Substitutions in a minibinder against an N-acetyltransferase domain-containing protein

Target sequence: MEFYIRPIEIGDGKGINELRRMPGVFENILGIPSEQLKRNEDFIANLDANQHQFVAVARSQDGQEVIIGHAGLTVYPNQRMRHSGGIGIMIHKDYQNQGVGNALLGRLVDVADNWLMLVRIELTVFADNARAIHLYERFGFEKEGVKRLAAIRNGKYEDEYLMARINRSNYNPQS

Starting binder sequence: MEIEEIVKRLKEKFENVTIARDGDAVNVVVQDLKDPDEVYTIRLRPGKPATLIMSKYPEERGGETLLQKELKKALKELGLI

Folding the sequences together gives this model.
Amino acid sequence: MEFYIRPIEIGDGKGINELRRMPGVFENILGIPSEQLKRNEDFIANLDANQHQFVAVARSQDGQEVIIGHAGLTVYPNQRMRHSGGIGIMIHKDYQNQGVGNALLGRLVDVADNWLMLVRIELTVFADNARAIHLYERFGFEKEGVKRLAAIRNGKYEDEYLMARINRSNYNPQS
Amino acid sequence: MEIEEIVKRLKEKFENVTIARDGDAVNVVVQDLKDPDEVYTIRLRPGKPATLIMSKYPEERGGETLLQKELKKALKELGLI
């Protein structure tokens, strides 16, 4: 199987809406199955210079392109936090464990480390999402804390982990 | 060696290979047919050292698997590690 990574495009709203509402995906992000297409279209239309959004795209045998993953890095706009940002990743349920997460996260880390020279990138993840936690650990993220009862999922209150990755090479203690 | 030649040789040696393209970077994903959680990603970028990303640490899988040994051997033969 083959896929490619590209920046998000204005026409991606439908594919991202479908991905975010997909059973096996929406449960692990803070989405709602009723999420409206307009919400996704408005998100794309209002991106600014602090937001770095990528999609993973696979081509089916009939030549149709399918969005199989979405990942983003948002650099925090507060001047005292400009060295850091937050990330999120979601992967189509049928393409999990096929390196999509590694490719998307690899792109975000490259942008963060080499083009923005960030010191800190962070995320939250459901505490029972071992697959995602292991992906993040492979890229050097470490758990920094537990957000107790952080979100509702399927009739239960669920904990989240706060995880962060620190790039010591970009840290200058004299600044 | 050119990235596309490396890709070709890895696809010839391993059965379950996924190719991810990201500008001039290429990720070669090698997966165990019997264990979908056993996934290795080799990230190849022009003018940069190859990066190996594993799905599990050795302590999580009870040591090095046969696929991991064969992959490391192949990467050494290609001069990537």
């Amino acid at each position: 199987m083959e896929f490619y990574i590209r920046p998000i495009e204005i026409g991606d709203g439908k594919g991202i809406n479908e991905l975010r509402r997909m059973p096996g995906v929406f449960e692990n992000i803070l989405g709602i199955p009723s999420e409206q297409l307009k919400r996704n279209e408005d998100f794309i239309a209002n991106l600014d210079a602090n937001q770095h959004q990528f999609v993973a795209v696979a081509r089916s045998q009939d030549g149709q392109e399918v969005i199989i993953g979405h990942a983003g890095l948002t650099v925090y706009p507060n001047q005292r936090m400009r060295h850091s940002g937050g990330i999120g990743i979601m992967i189509h349920k049928d393409y999990q464990n096929q390196g999509v997460g590694n490719a998307l996260l690899g792109r975000l880390v490259d942008v963060a480390d080499n083009w923005l020279m960030l010191v800190r990138i962070e995320l939250t993840v459901f505490a029972d999402n071992a697959r995602a936690i292991h992906l993040y650990e492979r890229f050097g993220f470490e758990k920094e804390g537990v957000k107790r009862l952080a979100a509702i999922r399927n009739g239960k209150y669920e904990d989240e982990y706060l995880m962060a990755r620190i790039n010591r090479s970009n840290y200058n203690p004299q600044s | 060696m050119e990235i596309e030649e490396i890709v070709k040789r890895l696809k010839e040696k391993f059965e379950n290979v996924t190719i991810a393209r990201d500008g001039d970077a290429v990720n070669v994903v090698v997966q165990d047919l019997k264990d979908p959680d056993e996934v290795y990603t080799i990230r190849l970028r022009p003018g940069k050292p190859a990066t190996l990303i594993m799905s599990k640490y050795p302590e999580e899988r009870g040591g090095e698997t046969l696929l991991q040994k064969e992959l490391k051997k192949a990467l050494k033969e290609l001069g990537l590690i």

The target, an N-acetyltransferase domain-containing protein, offers a strand edge from Met1 to Ile5, which pairs with the first strand of the 81-residue binder. The rest of the binder's sheet and its loops face the target's Asn97 to Gly99 loop and helical residues including Asn102, Arg107, Arg138 and Phe139. All complexes here are modelled, and the binding outcomes are predicted from them, not measured.

Q: Is R21A+E60R bad news for predicted binding?

A: Yes, very bad news, and the start remains the running best. Binder Arg21, on the first strand, forms a salt bridge with target Glu2 and backbone hydrogen bonds with Phe3 and Ile5, while binder loop residue Glu60 only grazes target His134. The variant has no reliable pose. Losing the salt bridge may matter, but neither substitution is tested alone.

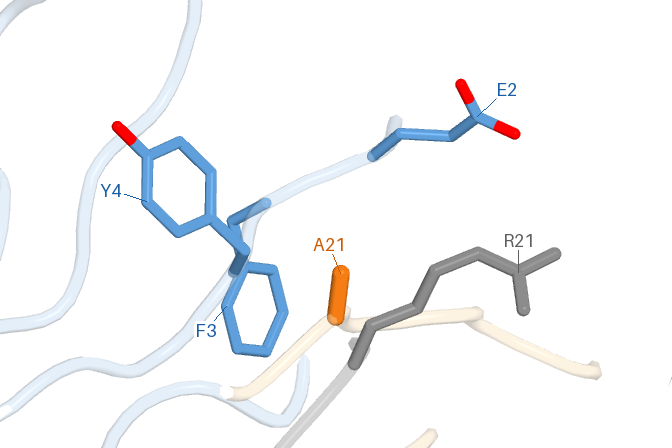
R21A is shown with the old side chain gray, the new one orange, and target Glu2, Phe3 and Tyr4 blue. Each close-up shows one of several predicted models, with close polar atoms joined by dashes; the discussion ignores those that don't recur across predictions.

Q: How does the V29L+S55P variant bind compared with the running best?

A: It is predicted to bind more tightly and becomes the running best. On the binder's second strand, the longer Leu29 keeps valine's contact with target Gly99 and also reaches Asn102. In a binder loop, Pro55 rests against target Arg138, where serine made a backbone hydrogen bond. Added packing or a stiffer loop may help, although the pose also shifts and binder Ile53 leaves target Phe139.

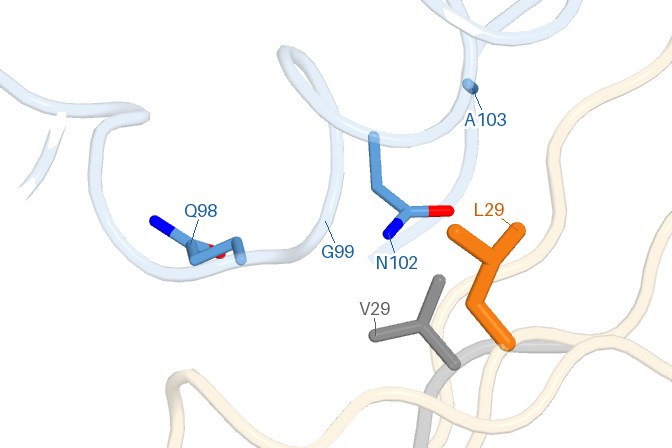
V29L is shown with target Gln98, Gly99, Asn102 and Ala103.

Q: Will the target be bound less tightly after V39A+I53Y?

A: Yes, far less tightly in the prediction, so neither is kept. On the binder's third strand, Val39 packs against target Asn102, which alanine hardly reaches. On the fourth, Tyr53 meets target Gly106, Val109 and Phe139, where isoleucine had no stable contact. The pose shifts and the first strand loses contacts with target Met1, which may outweigh the new packing.

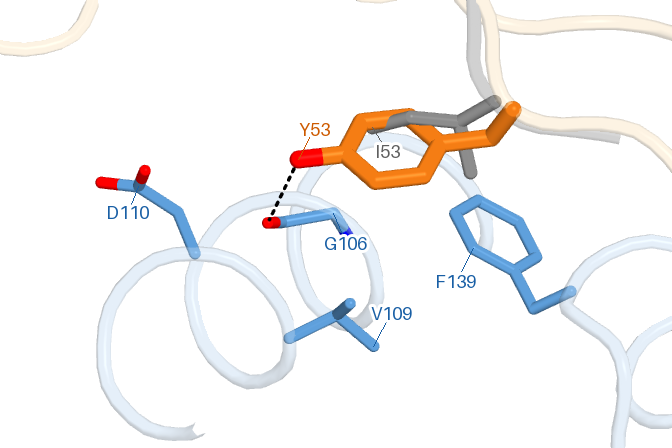
I53Y is shown with target Gly106, Val109, Asp110 and Phe139, the old binder overlaid on the new pose.

Q: Does A20V+P58H reduce the binder's predicted affinity?

A: Yes, it reduces it, and the running best stands. Binder Ala20, on the first strand, touches target Phe3; valine adds Ile5 and Ala103, but binder Leu29 loses target Asn102. Binder loop position 58 makes no lasting contact either way. Extra bulk at position 20 may disturb how the sheet sits.

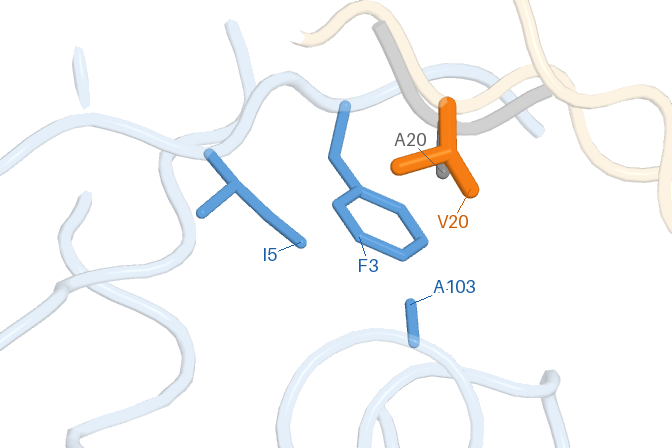
A20V is shown with target Phe3, Ile5 and Ala103.

Q: Would you expect R21A+L29F to help this binder engage the target?

A: No, it is expected to hinder engagement severely and is dropped. Binder Arg21 lies against target Glu2 and Tyr4, and binder Leu29 against target Gly99 and Asn102; their replacements cannot be placed with confidence. A second large loss involving R21A suggests that the arginine matters, though the bulky phenylalanine could contribute.

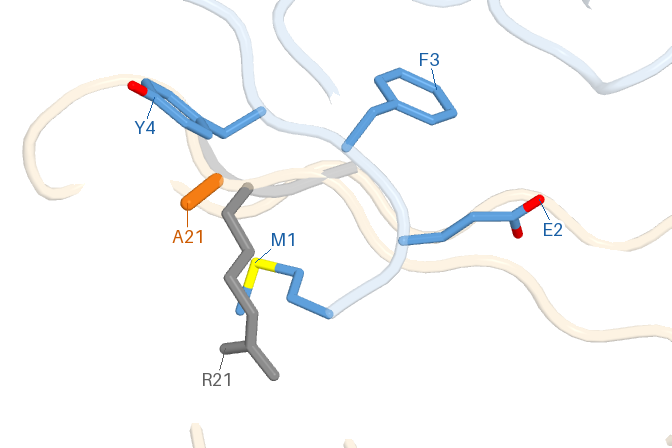
R21A is shown with target Met1, Glu2, Phe3 and Tyr4.

Q: Is T18D+P55W bad news for modelled binding?

A: Yes, it fares far worse and is set aside. Binder Thr18, on the first strand, contacts target Met1 and Phe3 and hydrogen bonds to the Gln98 backbone, while binder Pro55 leans on target Arg138. No dependable pose emerges. Aspartate, charged and a poor strand former, may suit those nonpolar neighbours badly, and tryptophan may crowd the loop.

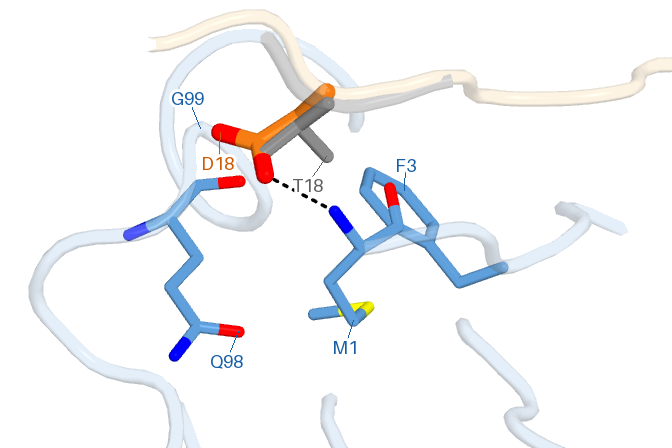
T18D is shown with target Met1, Phe3, Gln98 and Gly99.

Q: How does binding by K56Y+P58Y compare with the running best?

A: It is predicted to be weaker, so the binder loop stays as it is. Binder Lys56 shares a backbone hydrogen bond with target Arg138 and sits near the similarly charged Arg165. Tyr56 removes that charge but trades the bond for packing on Arg138, which binder Tyr58 only brushes. Binder Leu29 and Pro55 lose target Asn102 and Arg138 respectively, possibly accounting for the decline.

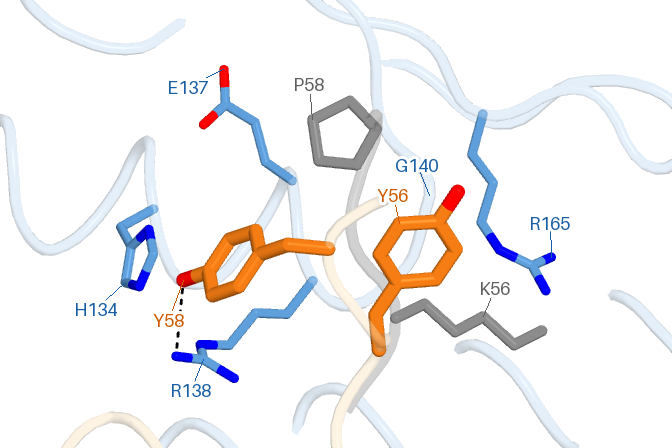
K56Y+P58Y is shown with target His134, Glu137, Arg138 and Arg165.

Q: Will the target be held less tightly after A20M+L29Y?

A: Yes, less tightly in the model, and the pair is discarded. Binder Met20 adds target Ile5 to its Phe3 contact, and binder Tyr29 exchanges target Asn102 for Phe3 and Ala103. Meanwhile, binder Arg21 loses its packing and its backbone bond to target Ile5. The larger side chains may be prying the paired strands apart.

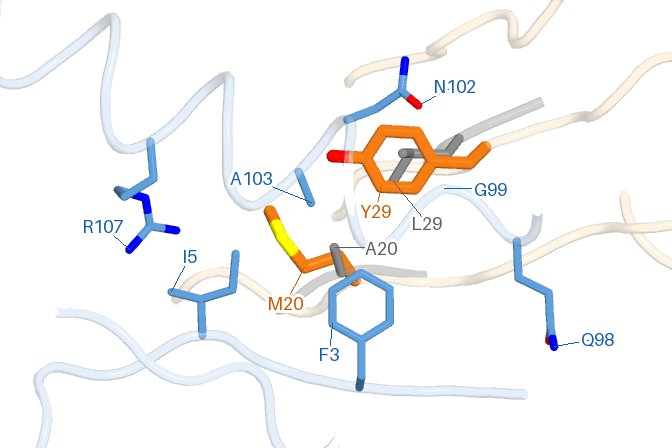
A20M+L29Y is shown with target Phe3, Ile5, Gly99, Asn102 and Ala103.

Q: Does D22I+Y57K reduce the computed affinity?

A: Yes, it reduces it, and neither is carried forward. On the binder's first strand, Ile22 still touches target Ile5 and Arg107 but cannot form aspartate's salt bridge with Arg107. In the binder loop, Lys57 gives up tyrosine's packing on target Arg138, and Pro55 loses that contact too. Both substitutions make the binder more positive near target arginines, a plausible cost.

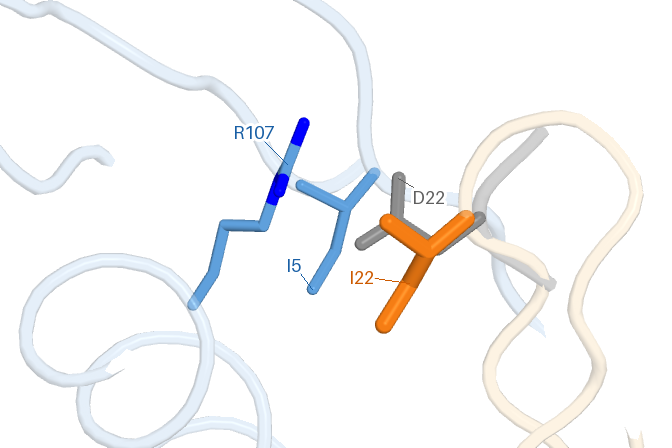
D22I is shown with target Ile5 and Arg107.

Q: Would you expect V17T+P55S to help engagement?

A: No, it is predicted to hinder it greatly, leaving the running best unchanged. Binder Val17, on the first strand, scarcely meets target Met1, and binder Pro55 packs against target Arg138. The variant yields no trustworthy pose. Losing proline's rigidity may hurt, but the start docks with Ser55, so the contacts leave the size of the loss unexplained.

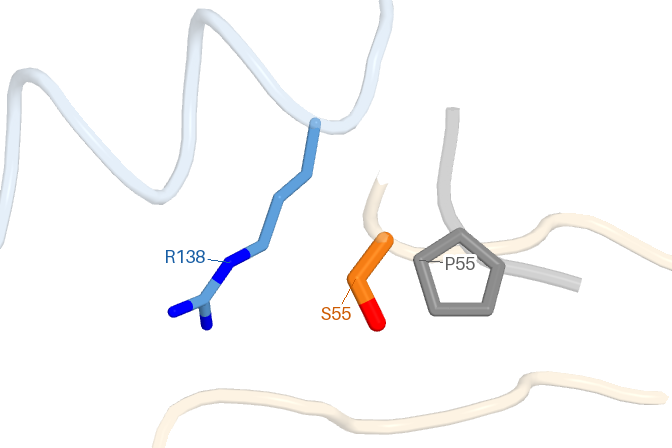
P55S is shown with target Arg138.

Q: Is N27T+I53Y bad news for predicted binding?

A: No, it is very good news, and this becomes the running best. Neither old residue had a stable contact. Now binder Thr27, on the second strand, packs against target Ala103, and binder Tyr53 against target Phe139. Threonine favors strands and tyrosine offers an aromatic partner, so both may contribute. Since I53Y fares badly alongside V39A, the accompanying substitution evidently matters.

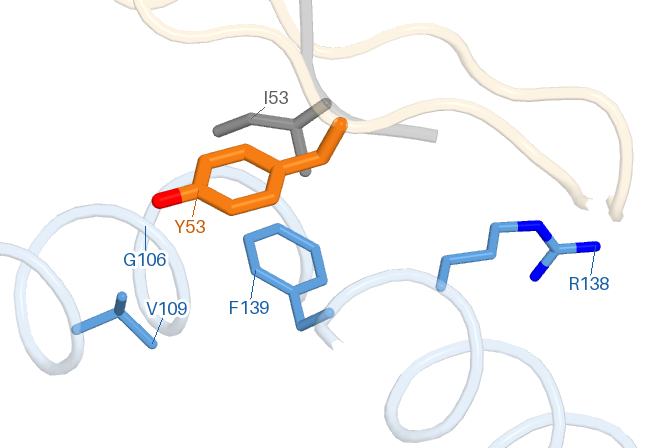
I53Y is shown with target Gly106, Val109, Arg138 and Phe139, the old binder overlaid on the new pose.

Q: How does the G23E+R43E variant bind relative to the running best?

A: It is predicted to bind more weakly and is not kept. Binder Arg43, on the third strand, forms a salt bridge with target Asp110 despite lying near Arg107. Glutamate retains only the packing on target Gly106, and binder loop residue Glu23 finds no steady partner. Binder Thr41 also loses its hydrogen bond to target Asn102. Pairing with Asp110 seems to outweigh the nearby repulsion.

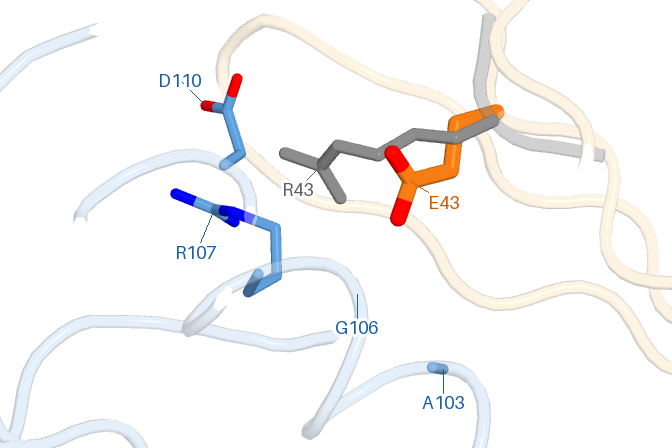
R43E is shown with target Ala103, Gly106, Arg107 and Asp110.

Q: Will the target be bound less tightly after A20Q+Q31V?

A: Yes, modelled binding is far weaker, and the running best holds. On the binder's second strand, Val31 touches target Gln98 but lacks glutamine's hydrogen bond to the Asn97 backbone. Binder Gln20 still meets target Phe3, yet its neighbours Arg21 and Asp22 both lose contacts with target Ile5. This again suggests crowding at position 20, though the two effects cannot be separated.

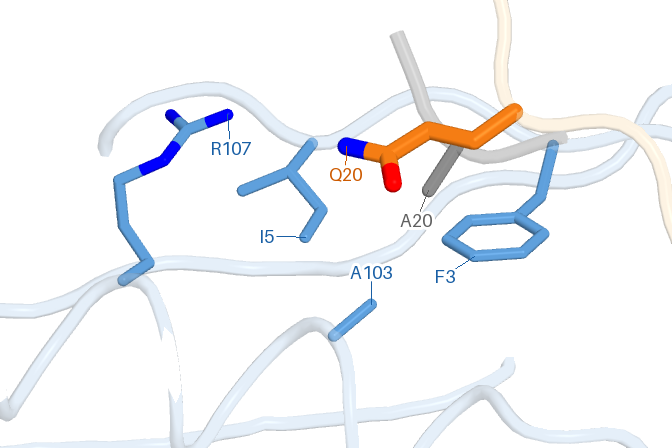
A20Q is shown with target Phe3, Ile5, Ala103 and Arg107.

Q: Does L29V+V39S reduce the predicted affinity?

A: No, it raises it, giving a new running best. Binder Ser39 replaces valine's packing on target Asn102 with hydrogen bonds to Asn102 and Arg138. Binder Val29 gives up target Phe3 but keeps Gly99 and Asn102, and binder Val17 gains a backbone bond with target Met1. A hydroxyl, which Ala39 lacked, plausibly suits this polar patch, though the return to Val29 may share the credit.

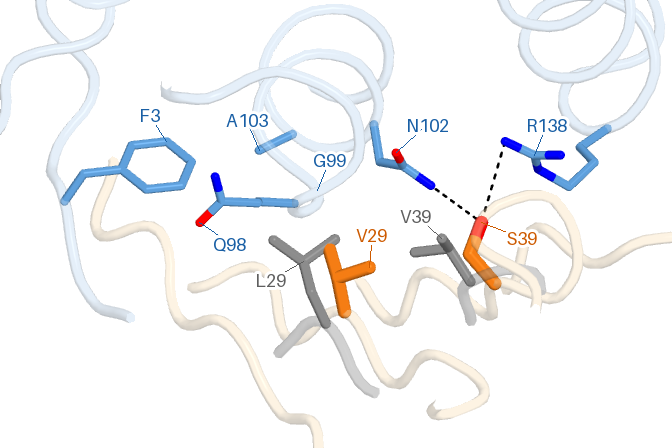
L29V+V39S is shown with target Phe3, Gly99, Asn102 and Arg138.

Q: Would you expect I19R+R45N to help the binder engage the target?

A: No, it is expected to hinder engagement and is not adopted. On the binder's first strand, Arg19 keeps isoleucine's backbone bonds and forms a salt bridge with target Glu2, but binder Arg21 loses its own bridge to that residue. In a binder loop, Asn45 forfeits arginine's bridge to target Asp110. The new charge pairing apparently fails to repay these losses.

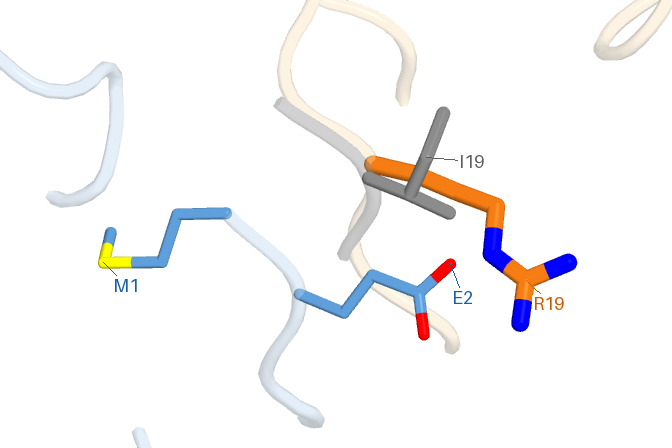
I19R is shown with target Met1 and Glu2.

The best design overall carries N27T+V39S+I53Y+S55P, with position 29 back at valine. It has a confidently modelled interface and is predicted to bind far better than the start.

Its sequence: MEIEEIVKRLKEKFENVTIARDGDAVTVVVQDLKDPDESYTIRLRPGKPATLYMPKYPEERGGETLLQKELKKALKELGLI

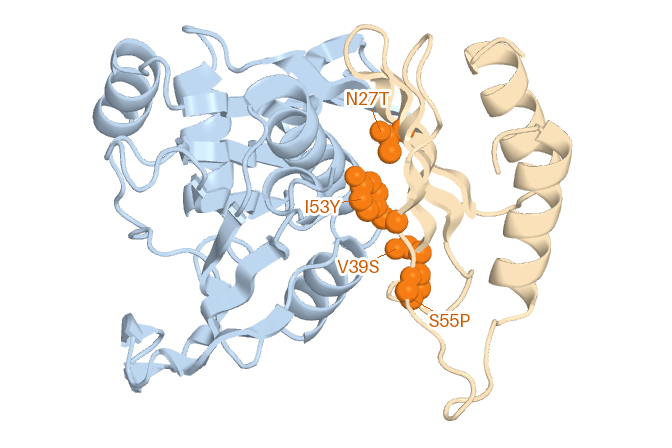
The final complex is shown with the target pale blue, the binder pale orange, and side chains differing from the start as orange spheres.

The predictions favor a binder whose residues 17 to 21 pair with the target's Met1 to Ile5 strand, with threonine at 18, a small alanine at 20, and Arg21 and Asp22 matching target Glu2 and Arg107. Across the sheet, they favor compact packing from binder Thr27 and valine or leucine at 29, hydrogen bonds from Gln31, Ser39 and Thr41, and aromatic Tyr53 against target Phe139. Binder Arg43 and Arg45 complement target Asp110, while binder Asp37 and Pro55 engage target Arg138.

Because substitutions come in pairs, these individual preferences are inferences. The predictions disfavor variants that enlarge binder position 20, put an aromatic ring at 29 or aspartate at 18, replace Pro55, or remove established salt bridges. New contacts tend not to pay when the strand pairing loosens with them.